An exposed β-strand poses a particular chemical problem: its backbone needs hydrogen-bond partners, while the nonpolar side chains around it need cover from water. This site on a 3-ketoacyl-ACP reductase from Pseudomonadota presented such a strand, flanked by helices and a loop that mixed hydrophobic and charged residues. The binder was an antibody Fv. All structures and outcomes here came from computation, so they are plausible predictions that no experiment has checked.

Target: MTRAAVPLLREGAAIVNVASDTALWGAPRLMAYVASKGAVIAMTRSMARELGEKRIRINAIAPGLTRVEATEYVPAERHQLYENGRALSGAQQPEDVTGSVVWLLSDLSRFITGQLIPVNGGFVFN

Starting design: VH: QVQLVESGGGVVRPGRSLRLSCAASGFTFSSYDMNWVRQAPGKGLEWVAYISKDGSSKYYRDSVKGRFTISRDDSKNTLYLQMNSLRTEDTAVYYCARYPGGGQIILNGPGIPPVWGLGTTVTVSS VL: DIVMTQSPLSLSVTPGEPASISCRSSQSLQLIPFLDLLDWYLQKPGHSPQLLIYLGSNRASGVPDRFSGSGSGTEYTLKISRVEAEDVGVYYCMQEFYNPDTFGQGTKLEIK

This is the structural model for those sequences.
């Protein structure tokens, strides 16, 4: 059977799953969202074992609340909670997250799989 | 702003050689796997060759293997296709392409958009 | 090589009506649950291919929501809920599961 062809084509392939740090700190009034992002975390771990035989890595990031147009509707109190609660205080910008994605997709993380990386300025820890 | 521009096409007789170039701009070229895809007149799209981001893996469709060589020069942000022993059936528009997910996959978040050039025409005729 | 078979190869649609294009692969394109390595492209006349749907069902940025992708394993479908004049061109499915990457034959969509 031709299973070897898949590893050769996808050798060095990497997957980043986007979770949320709300699944780590248990954000209230977001139970469905938190549940879905919790599922992303759990699936990342299981997929890592299944994909390891093919030498494909999969990791998740858990971003904190990021200042973009799509999150402007989030109440100011929640923005304030994050901004005051981070070890790296203040608003999180999109560029604060993209470096972690690039790193996890690169060969610089070639022995990292099945892991969850919070990217939230130290708002919550894993 | 993200752009791929092919060059080096032309009209040649069977048995001759051409070298195609693809200049990349607006993205970190060295971070991405790259492909050549061709389209014969009035026909569908046909993958030709692949090169991994570090250049360590190269794959070719069977009909060009041994005649074509894909290469990259990351210092010049340029992808190449050396086409030797050209045949009439190699007549096509040749595109260089960065596929979505081509070894770098993002799930549950924004994906990596594909980039295709406008193509360069190769005509092989007696 | 994974053979990709599209049907129909040609489609003539009245503006405002739905369209459906099928793609069948000779082998499963499902890498793991919820991850199928199947993309859909549209090539408008005189243009390079543009991505519509990636990884089975994910709509690319800027693609209208009248386009949707579904299916898993060996059978995939692209649907256009209401065809517009700008949708004219050739639609391709592409697998990126095994080397070599392969395309379907293309489905030419025309307006009646």
């Amino acid at each position: 059977m031709t299973r070897a062809a898949v590893p050769l084509l996808r050798e060095g392939a990497a997957i980043v799953n986007v979770a949320s740090d709300t699944a780590l700190w248990g954000a209230p009034r977001l139970m469905a969202y938190v549940a879905s992002k919790g599922a992303v975390i759990a699936m990342t771990r299981s997929m890592a074992r299944e994909l390891g035989e093919k030498r494909i890595r999969i990791n998740a990031i858990a971003p904190g609340l990021t200042r973009v147009e799509a999150t402007e509707y989030v109440p100011a109190e929640r923005h304030q909670l994050y901004e005051n609660g981070r070890a790296l205080s203040g608003a999180q910008q999109p560029e604060d997250v993209t470096g972690s994605v690039v790193w996890l997709l690169s060969d610089l993380s070639r022995f990292i799989t099945g892991q969850l990386i919070p990217v939230n300025g130290g708002f919550v820890f894993n | 702003q993200v752009q791929l521009v092919e060059s080096g096409g032309g009209v040649v007789r069977p048995g001759r050689s051409l070298r195609l170039s693809c200049a990349a701009s607006g993205f970190t070229f060295s971070s991405y796997d790259m492909n050549w895809v061709r389209q014969a007149p009035g026909k569908g799209l046909e993958w030709v060759a692949y090169i991994s981001k570090d250049g360590s893996s190269k794959y070719y469709r069977d009909s060009v293997k041994g005649r074509f060589t894909i290469s990259r020069d990351d210092s010049k942000n340029t992808l190449y296709l050396q086409m030797n022993s050209l045949r009439t059936e190699d007549t096509a528009v040749y595109y260089c392409a960065r596929y979505p997910g081509g070894g770098q996959i993002i799930l549950n978040g924004p994906g990596i958009p594909p980039v295709w050039g406008l193509g360069t025409t190769v005509t092989v005729s007696s | 090589d994974i053979v990709m078979t599209q049907s129909p190869l040609s489609l003539s649609v009245t503006p405002g009506e739905p369209a459906s294009i099928s793609c069948r692969s000779s082998q499963s394109l499902q890498l793991i649950p919820f991850l199928d390595l199947l993309d859909w492209y549209l090539q408008k006349p005189g243009h390079s291919p543009q991505l519509l749907i990636y990884l089975g069902s994910n709509r690319a940025s800027g693609v209208p929501d009248r386009f949707s992708g579904s299916g898993s394993g060996t059978e995939y479908t692209l649907k256009i809920s209401r065809v517009e004049a700008e949708d004219v061109g050739v639609y391709y499915c592409m697998q990126e599961f095994y080397n070599p990457d392969t395309f379907g034959q293309g489905t030419k969509l025309e307006i009646k």

Numbering is sequential along each chain and follows no antibody scheme. Binder residues carry the label VH or VL, and unlabelled residues belong to the target.

At the start, CDR-H3 lay along the target strand, pairing with the backbone of Ala14, Val16 and Val18. CDR-L1 covered a helical patch around Met47 and Leu51, while CDR-L3 and CDR-H2 met residues near the target's N-terminus.

## Trial 1: VH 105

The change VH Ile105→Trp enlarged a CDR-H3 residue that rested on Ile15 and paired with the backbone of Ala14 and Val16. The variant was a better predicted binder and became the incumbent. Tryptophan kept those contacts and also reached Ala13, probably burying more nonpolar surface. Elsewhere, VL Asp101 gained a salt bridge to Arg10, and VL Tyr98 left Ala5.

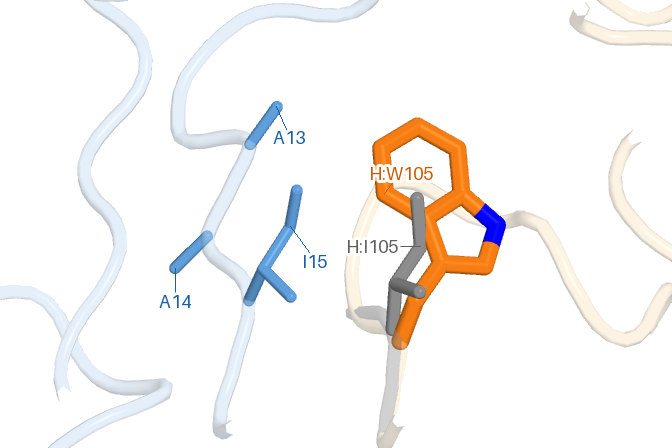
VH Ile105→Trp beside Ala13, Ala14 and Ile15, with the old side chain gray, the new one orange and target residues blue. The close-ups each come from a single predicted structure, whose polar contacts are dashed; the text follows the consensus of the predictions, so the two can differ.

## Trial 2: VH 107

Further along the loop, VH Leu107→Phe replaced a residue that touched Ile15 and shared backbone hydrogen bonds with Val16 and Val18. It scored below the incumbent and was dropped. Phenylalanine preserved these interactions and added contact with Asn17, but VL Leu31 lost Ile56. The ring may have crowded the neighbouring packing.

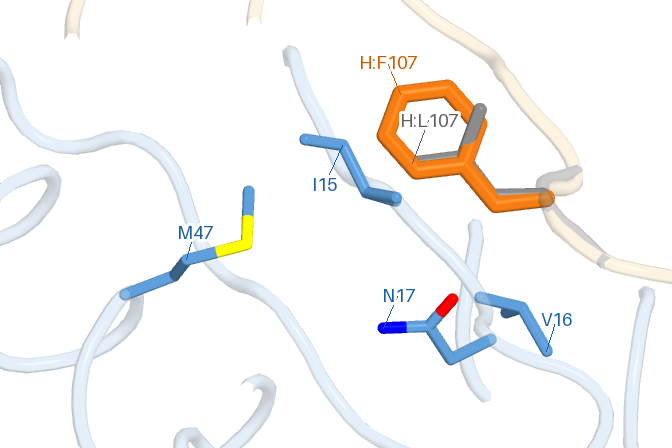
VH Leu107→Phe with target Ile15, Val16, Asn17 and Met47.

## Trial 3: VL 97

In CDR-L3, VL Phe97→Glu put a charge where a ring had leaned on Leu9. The variant scored about level with the incumbent and was not kept. The Leu9 contact gave way to a backbone hydrogen bond with Leu8, and VL Phe34 met Met43, so gains and losses may have cancelled.

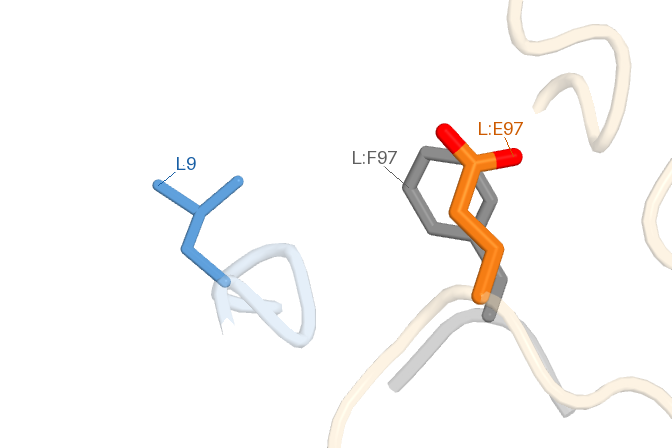
VL Phe97→Glu next to target Leu9.

## Trial 4: VH 101

VH Gly101→Pro constrained a CDR-H3 position that only grazed Arg10. Predicted binding was essentially unchanged, and glycine stayed. Proline had no lasting target contact. The VL Asp101 salt bridge to Arg10 disappeared, perhaps offset as VH Ile106 reached Leu105, VL Ile2 reached Ala5 and VL Phe97 paired with the Leu8 backbone.

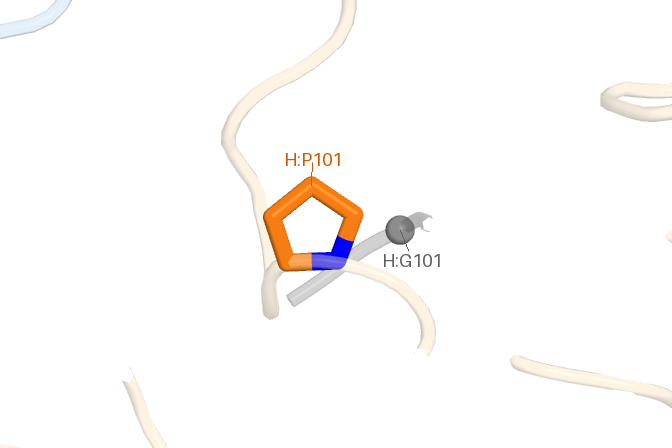
VH Gly101→Pro, with the old binder laid onto the new pose and no target residue near enough to draw.

## Trial 5: VH 103 and 107

VH Gly103→Met + VH Leu107→Phe altered both ends of the strand pairing. The glycine had bonded to the Ala14 backbone, and the leucine to Val16 and Val18 while touching Ile15. This was a far poorer predicted binder and was discarded. The complex could not be modelled reliably. Phenylalanine alone had cost less, suggesting that methionine added harm, possibly by demanding room that glycine had not needed.

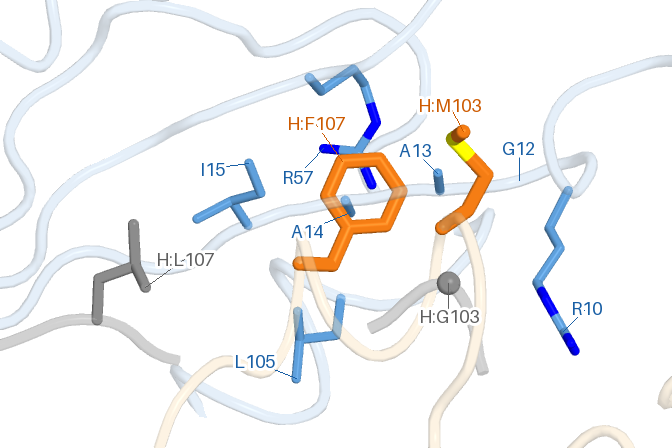
VH Gly103→Met + VH Leu107→Phe laid onto the earlier pose, near target Arg10, Ala14, Ile15 and Leu105.

## Trial 6: VL 35 and 98

VL Leu35→Val + VL Tyr98→Ser trimmed a CDR-L1 leucine that brushed Ile15 and Met47, and a CDR-L3 tyrosine that lay against Pro7. The pair scored on a par with the incumbent, which remained. Valine still skimmed Met47, while serine held no stable contact. Neither larger side chain appeared essential.

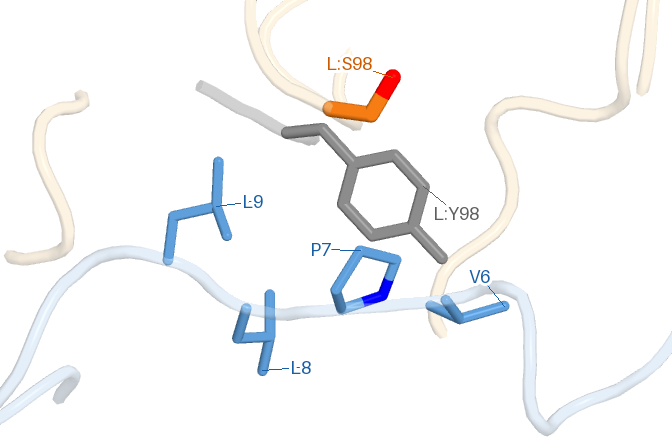
VL Tyr98→Ser beside the target stretch from Val6 to Leu9.

## Trial 7: VH 101 and 108

In VH Gly101→Trp + VH Asn108→Glu, the glycine had scarcely reached Arg10. The asparagine had hydrogen-bonded to Asn17, made a backbone hydrogen bond with Lys37 and sat against Val40. The variant scored far below the incumbent and was set aside. No dependable pose emerged. Burying a carboxylate near Val40 could have been costly, but the tryptophan could also have been responsible.

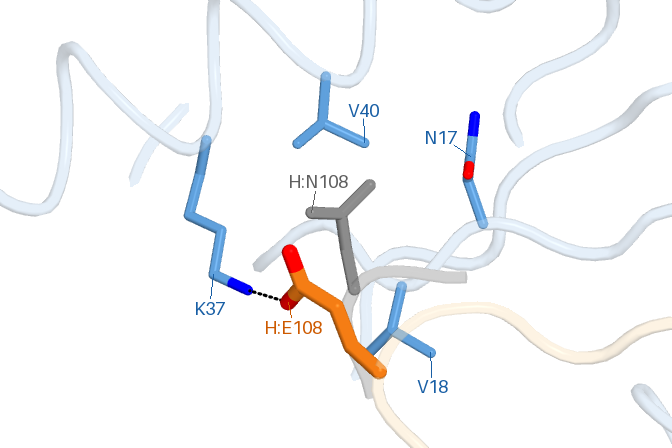
VH Asn108→Glu with target Asn17, Val18, Lys37 and Val40.

## Trial 8: VH 33 and VL 97

VH Asp33→Glu + VL Phe97→Leu lengthened a CDR-H1 acid that hardly touched Arg10 and replaced the ring resting on Leu9. Together they were predicted to stabilize the complex, and both were carried forward. Glutamate formed a salt bridge with Arg10, while leucine maintained the Leu9 contact. VH Ile106 also gained Leu105, and VL Phe34 gained Met43. The acid's longer reach offered a plausible explanation, although neither change was tested alone.

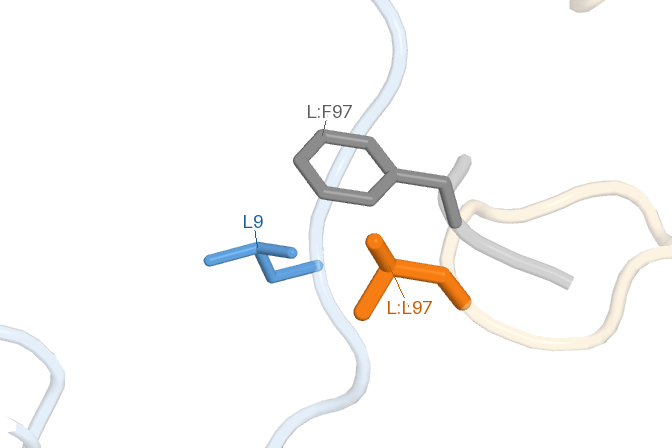
VL Phe97→Leu against target Leu9.

## Trial 9: VH 108

VH Asn108→Arg put a long cation in place of the amide that engaged Asn17, Lys37 and Val40. The result was a much poorer predicted binder, so asparagine stayed. With no trustworthy pose, new contacts could not be assigned. The position probably needed asparagine's compact hydrogen-bonding geometry, and nearby Lys37 may also have repelled arginine.

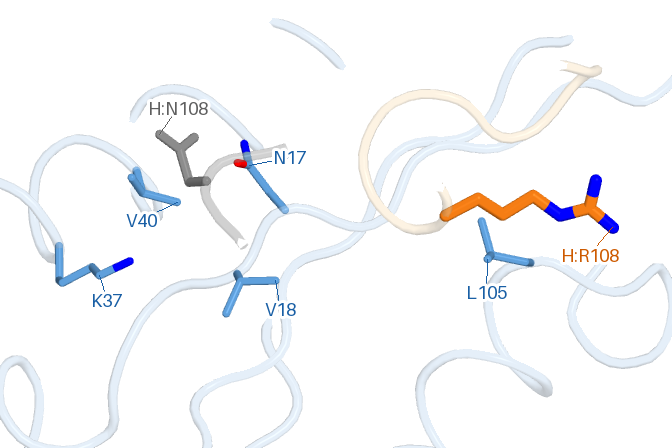
VH Asn108→Arg laid onto the earlier pose, among target Asn17, Val18, Lys37 and Val40.

## Trial 10: VH 104 and 105

VH Gln104→Phe + VH Trp105→Leu changed neighbours in the paired strand, the first lying on target Leu105 and the second on Ala13 and Ile15. The pair was predicted to destabilize the complex greatly and was dropped. Phenylalanine still touched Leu105, and leucine retained Ile15 and the backbone bonds, but Ala13 was lost. VH Ile106 also left Leu105, while VL Tyr98 gained Leu8. Thinner packing probably contributed, though these shifts hardly explained so large a decline.

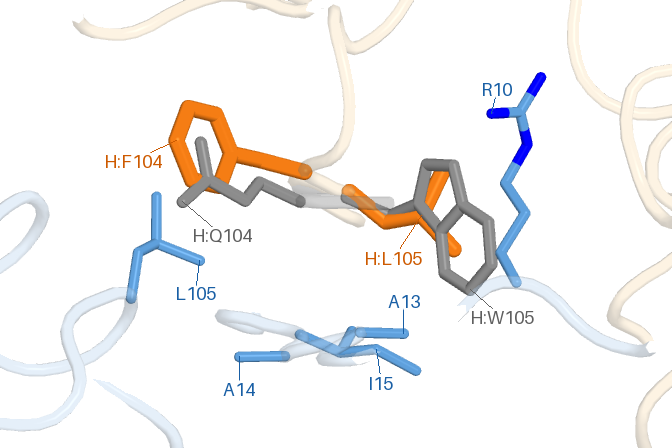
VH Gln104→Phe + VH Trp105→Leu with target Ala13, Ala14, Ile15 and Leu105.

## Trial 11: VH 102 and 108

VH Gly102→Ala + VH Asn108→Thr added a methyl group to a residue at the fringe of Arg10 and replaced the partner of Asn17, Lys37 and Val40. The design scored far below the incumbent and was not retained. Alanine found no steady partner, and threonine traded the asparagine's contacts for a hydrogen bond to the Val18 backbone. Being small and polar may not have sufficed there, although losing glycine could also have strained the loop.

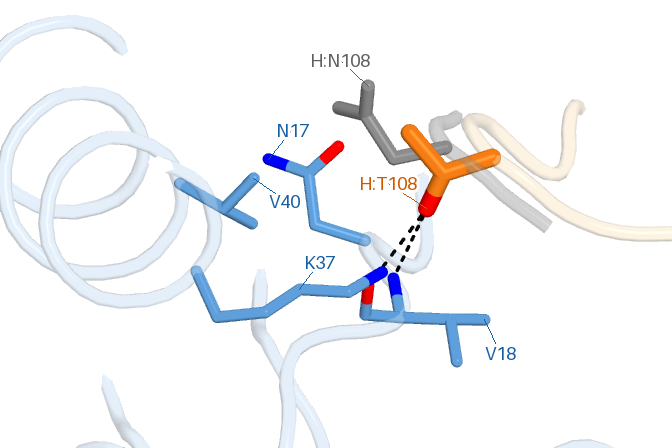
VH Asn108→Thr near target Asn17, Val18, Lys37 and Val40.

## Trial 12: VL 99

VL Asn99→Leu changed a CDR-L3 residue that made only glancing contact with Pro7, Leu8 and Arg10. It scored above the incumbent and took its place. Leucine lay against Arg10 and paired its backbone with that of Leu8. Arginine has a hydrocarbon stem beneath its charged tip, so a nonpolar neighbour may have suited it while helping the backbones align.

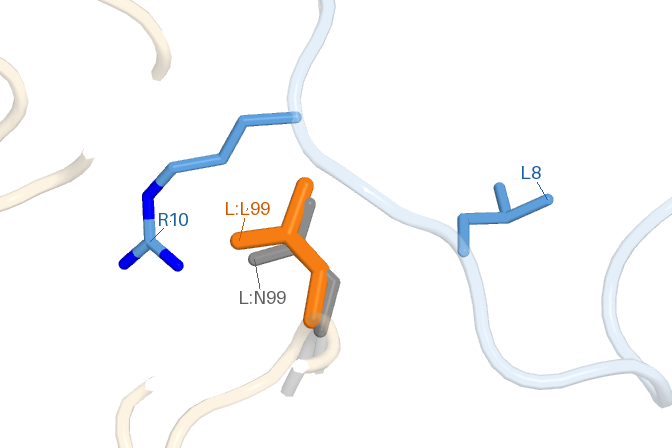
VL Asn99→Leu beside target Leu8 and Arg10.

## Trial 13: VL 31 and 99

VL Leu31→Ile + VL Leu99→Arg altered a CDR-L1 leucine spanning Leu51, Lys54 and Ile56, along with the new partner of Leu8 and Arg10. The variant was a poorer predicted binder, and both leucines stayed. Isoleucine held only Lys54. Arginine kept the Leu8 backbone bond but brought positive charge close to Arg10, and VH Glu33 stopped packing against that residue. Repulsion and lost hydrophobic contact could each have contributed.

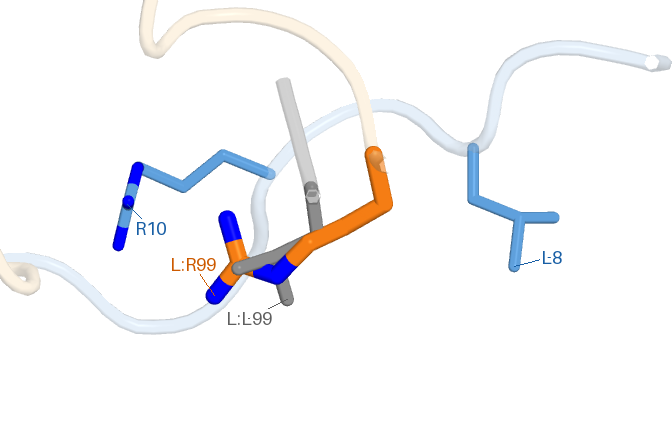
VL Leu99→Arg with target Leu8 and Arg10.

## Trial 14: VH 104 and 105

VH Gln104→Gly + VH Trp105→Ile removed the side chain on target Leu105 and restored the starting residue where tryptophan covered Ala13 and Ile15. This was predicted to destabilize the complex and was discarded. Glycine only skimmed Ala14 and Leu105, while isoleucine kept Ile15 and its backbone bonds but missed Ala13. VH Gly103 lost its bond to Ala14, VH Ile106 left Leu105, and VL Leu99 left Arg10, suggesting a wider loosening.

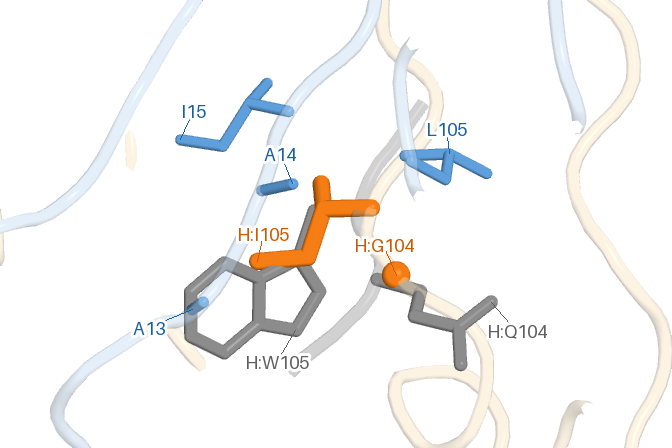
VH Gln104→Gly + VH Trp105→Ile beside target Ala13, Ala14, Ile15 and Leu105.

## Trial 15: VL 31

VL Leu31→Phe introduced a ring where leucine met Leu51, Lys54 and Ile56. It scored below the incumbent, which stood. Phenylalanine kept Leu51 and Ile56 but exchanged Lys54 for Leu9. Meanwhile, VH Trp105 gained packing against Arg10 and VH Glu33 lost it. As with isoleucine, hydrophobicity was preserved, so leucine's shape probably fitted this patch better.

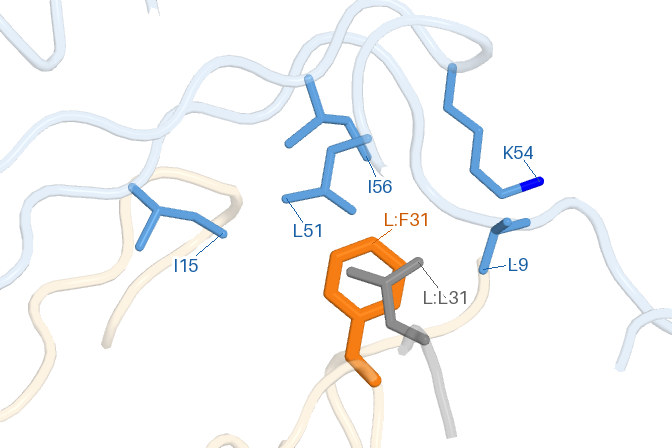
VL Leu31→Phe among target Leu9, Ile15, Leu51, Lys54 and Ile56.

## Trial 16: VH 33 and 107

VH Glu33→Trp + VH Leu107→Ser replaced the acid salt-bridged to Arg10 and the strand-pairing leucine that lay on Ile15 and Asn17. The variant was a far poorer predicted binder and was dropped. The pose shifted, with tryptophan and VH Tyr50 against Arg10 and the glutamate's salt bridge gone. Serine kept the backbone pairing and hydrogen-bonded to Asn17, but gave up Ile15. Either loss could have driven the decline.

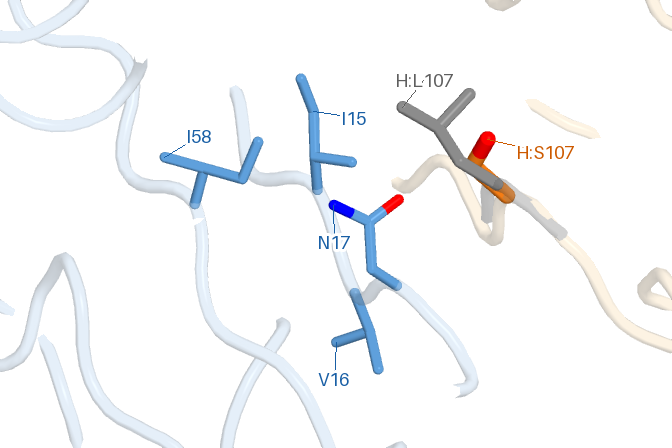
VH Leu107→Ser with target Ile15, Val16, Asn17 and Ile58.

## The final design

The best design came from trial 12 and was a far better predicted binder than the start. It carried VH Asp33→Glu + VH Ile105→Trp + VL Phe97→Leu + VL Asn99→Leu, and its interface was modelled with confidence.

Final design: VH: QVQLVESGGGVVRPGRSLRLSCAASGFTFSSYEMNWVRQAPGKGLEWVAYISKDGSSKYYRDSVKGRFTISRDDSKNTLYLQMNSLRTEDTAVYYCARYPGGGQWILNGPGIPPVWGLGTTVTVSS VL: DIVMTQSPLSLSVTPGEPASISCRSSQSLQLIPFLDLLDWYLQKPGHSPQLLIYLGSNRASGVPDRFSGSGSGTEYTLKISRVEAEDVGVYYCMQELYLPDTFGQGTKLEIK

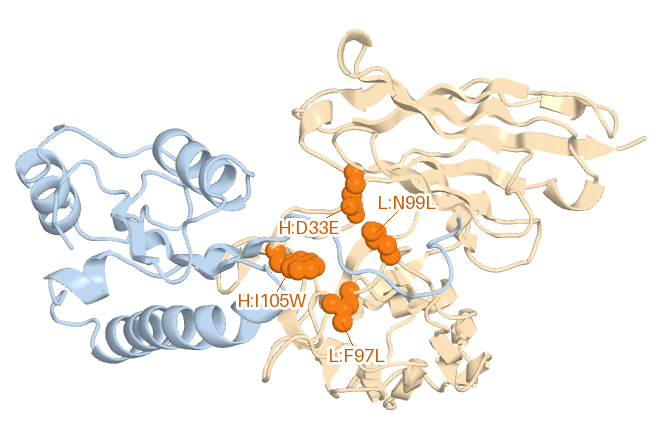
The whole final complex, with the target pale blue, the binder pale orange and side chains that differ from the start as orange spheres.

The predictions favored a CDR-H3 paired with the target backbone from Ala14 to Val18. Along it, they preferred a broad aromatic tryptophan at VH 105, a medium-sized aliphatic leucine at VH 107 and a neutral asparagine at VH 108 to bond with Asn17. VH Gln104 and VH Ile106 covered target Leu105. Backbone pairing alone was insufficient, since several poorer variants preserved it.

Around Arg10, the favored arrangement combined acids at VH 33 and VL 101 with a nonpolar leucine at VL 99. On the helical patch, leucine at VL 31 fared best. VL 35, VL 97 and VL 98 appeared more tolerant.

The predictions argued against phenylalanine at VH 107 or VL 31 and against arginine at VH 108. Less certainly, because the changes came in pairs, they also disfavored other replacements of VH Asn108, bulk at VH Gly103, serine at VH 107 and a positive charge beside Arg10.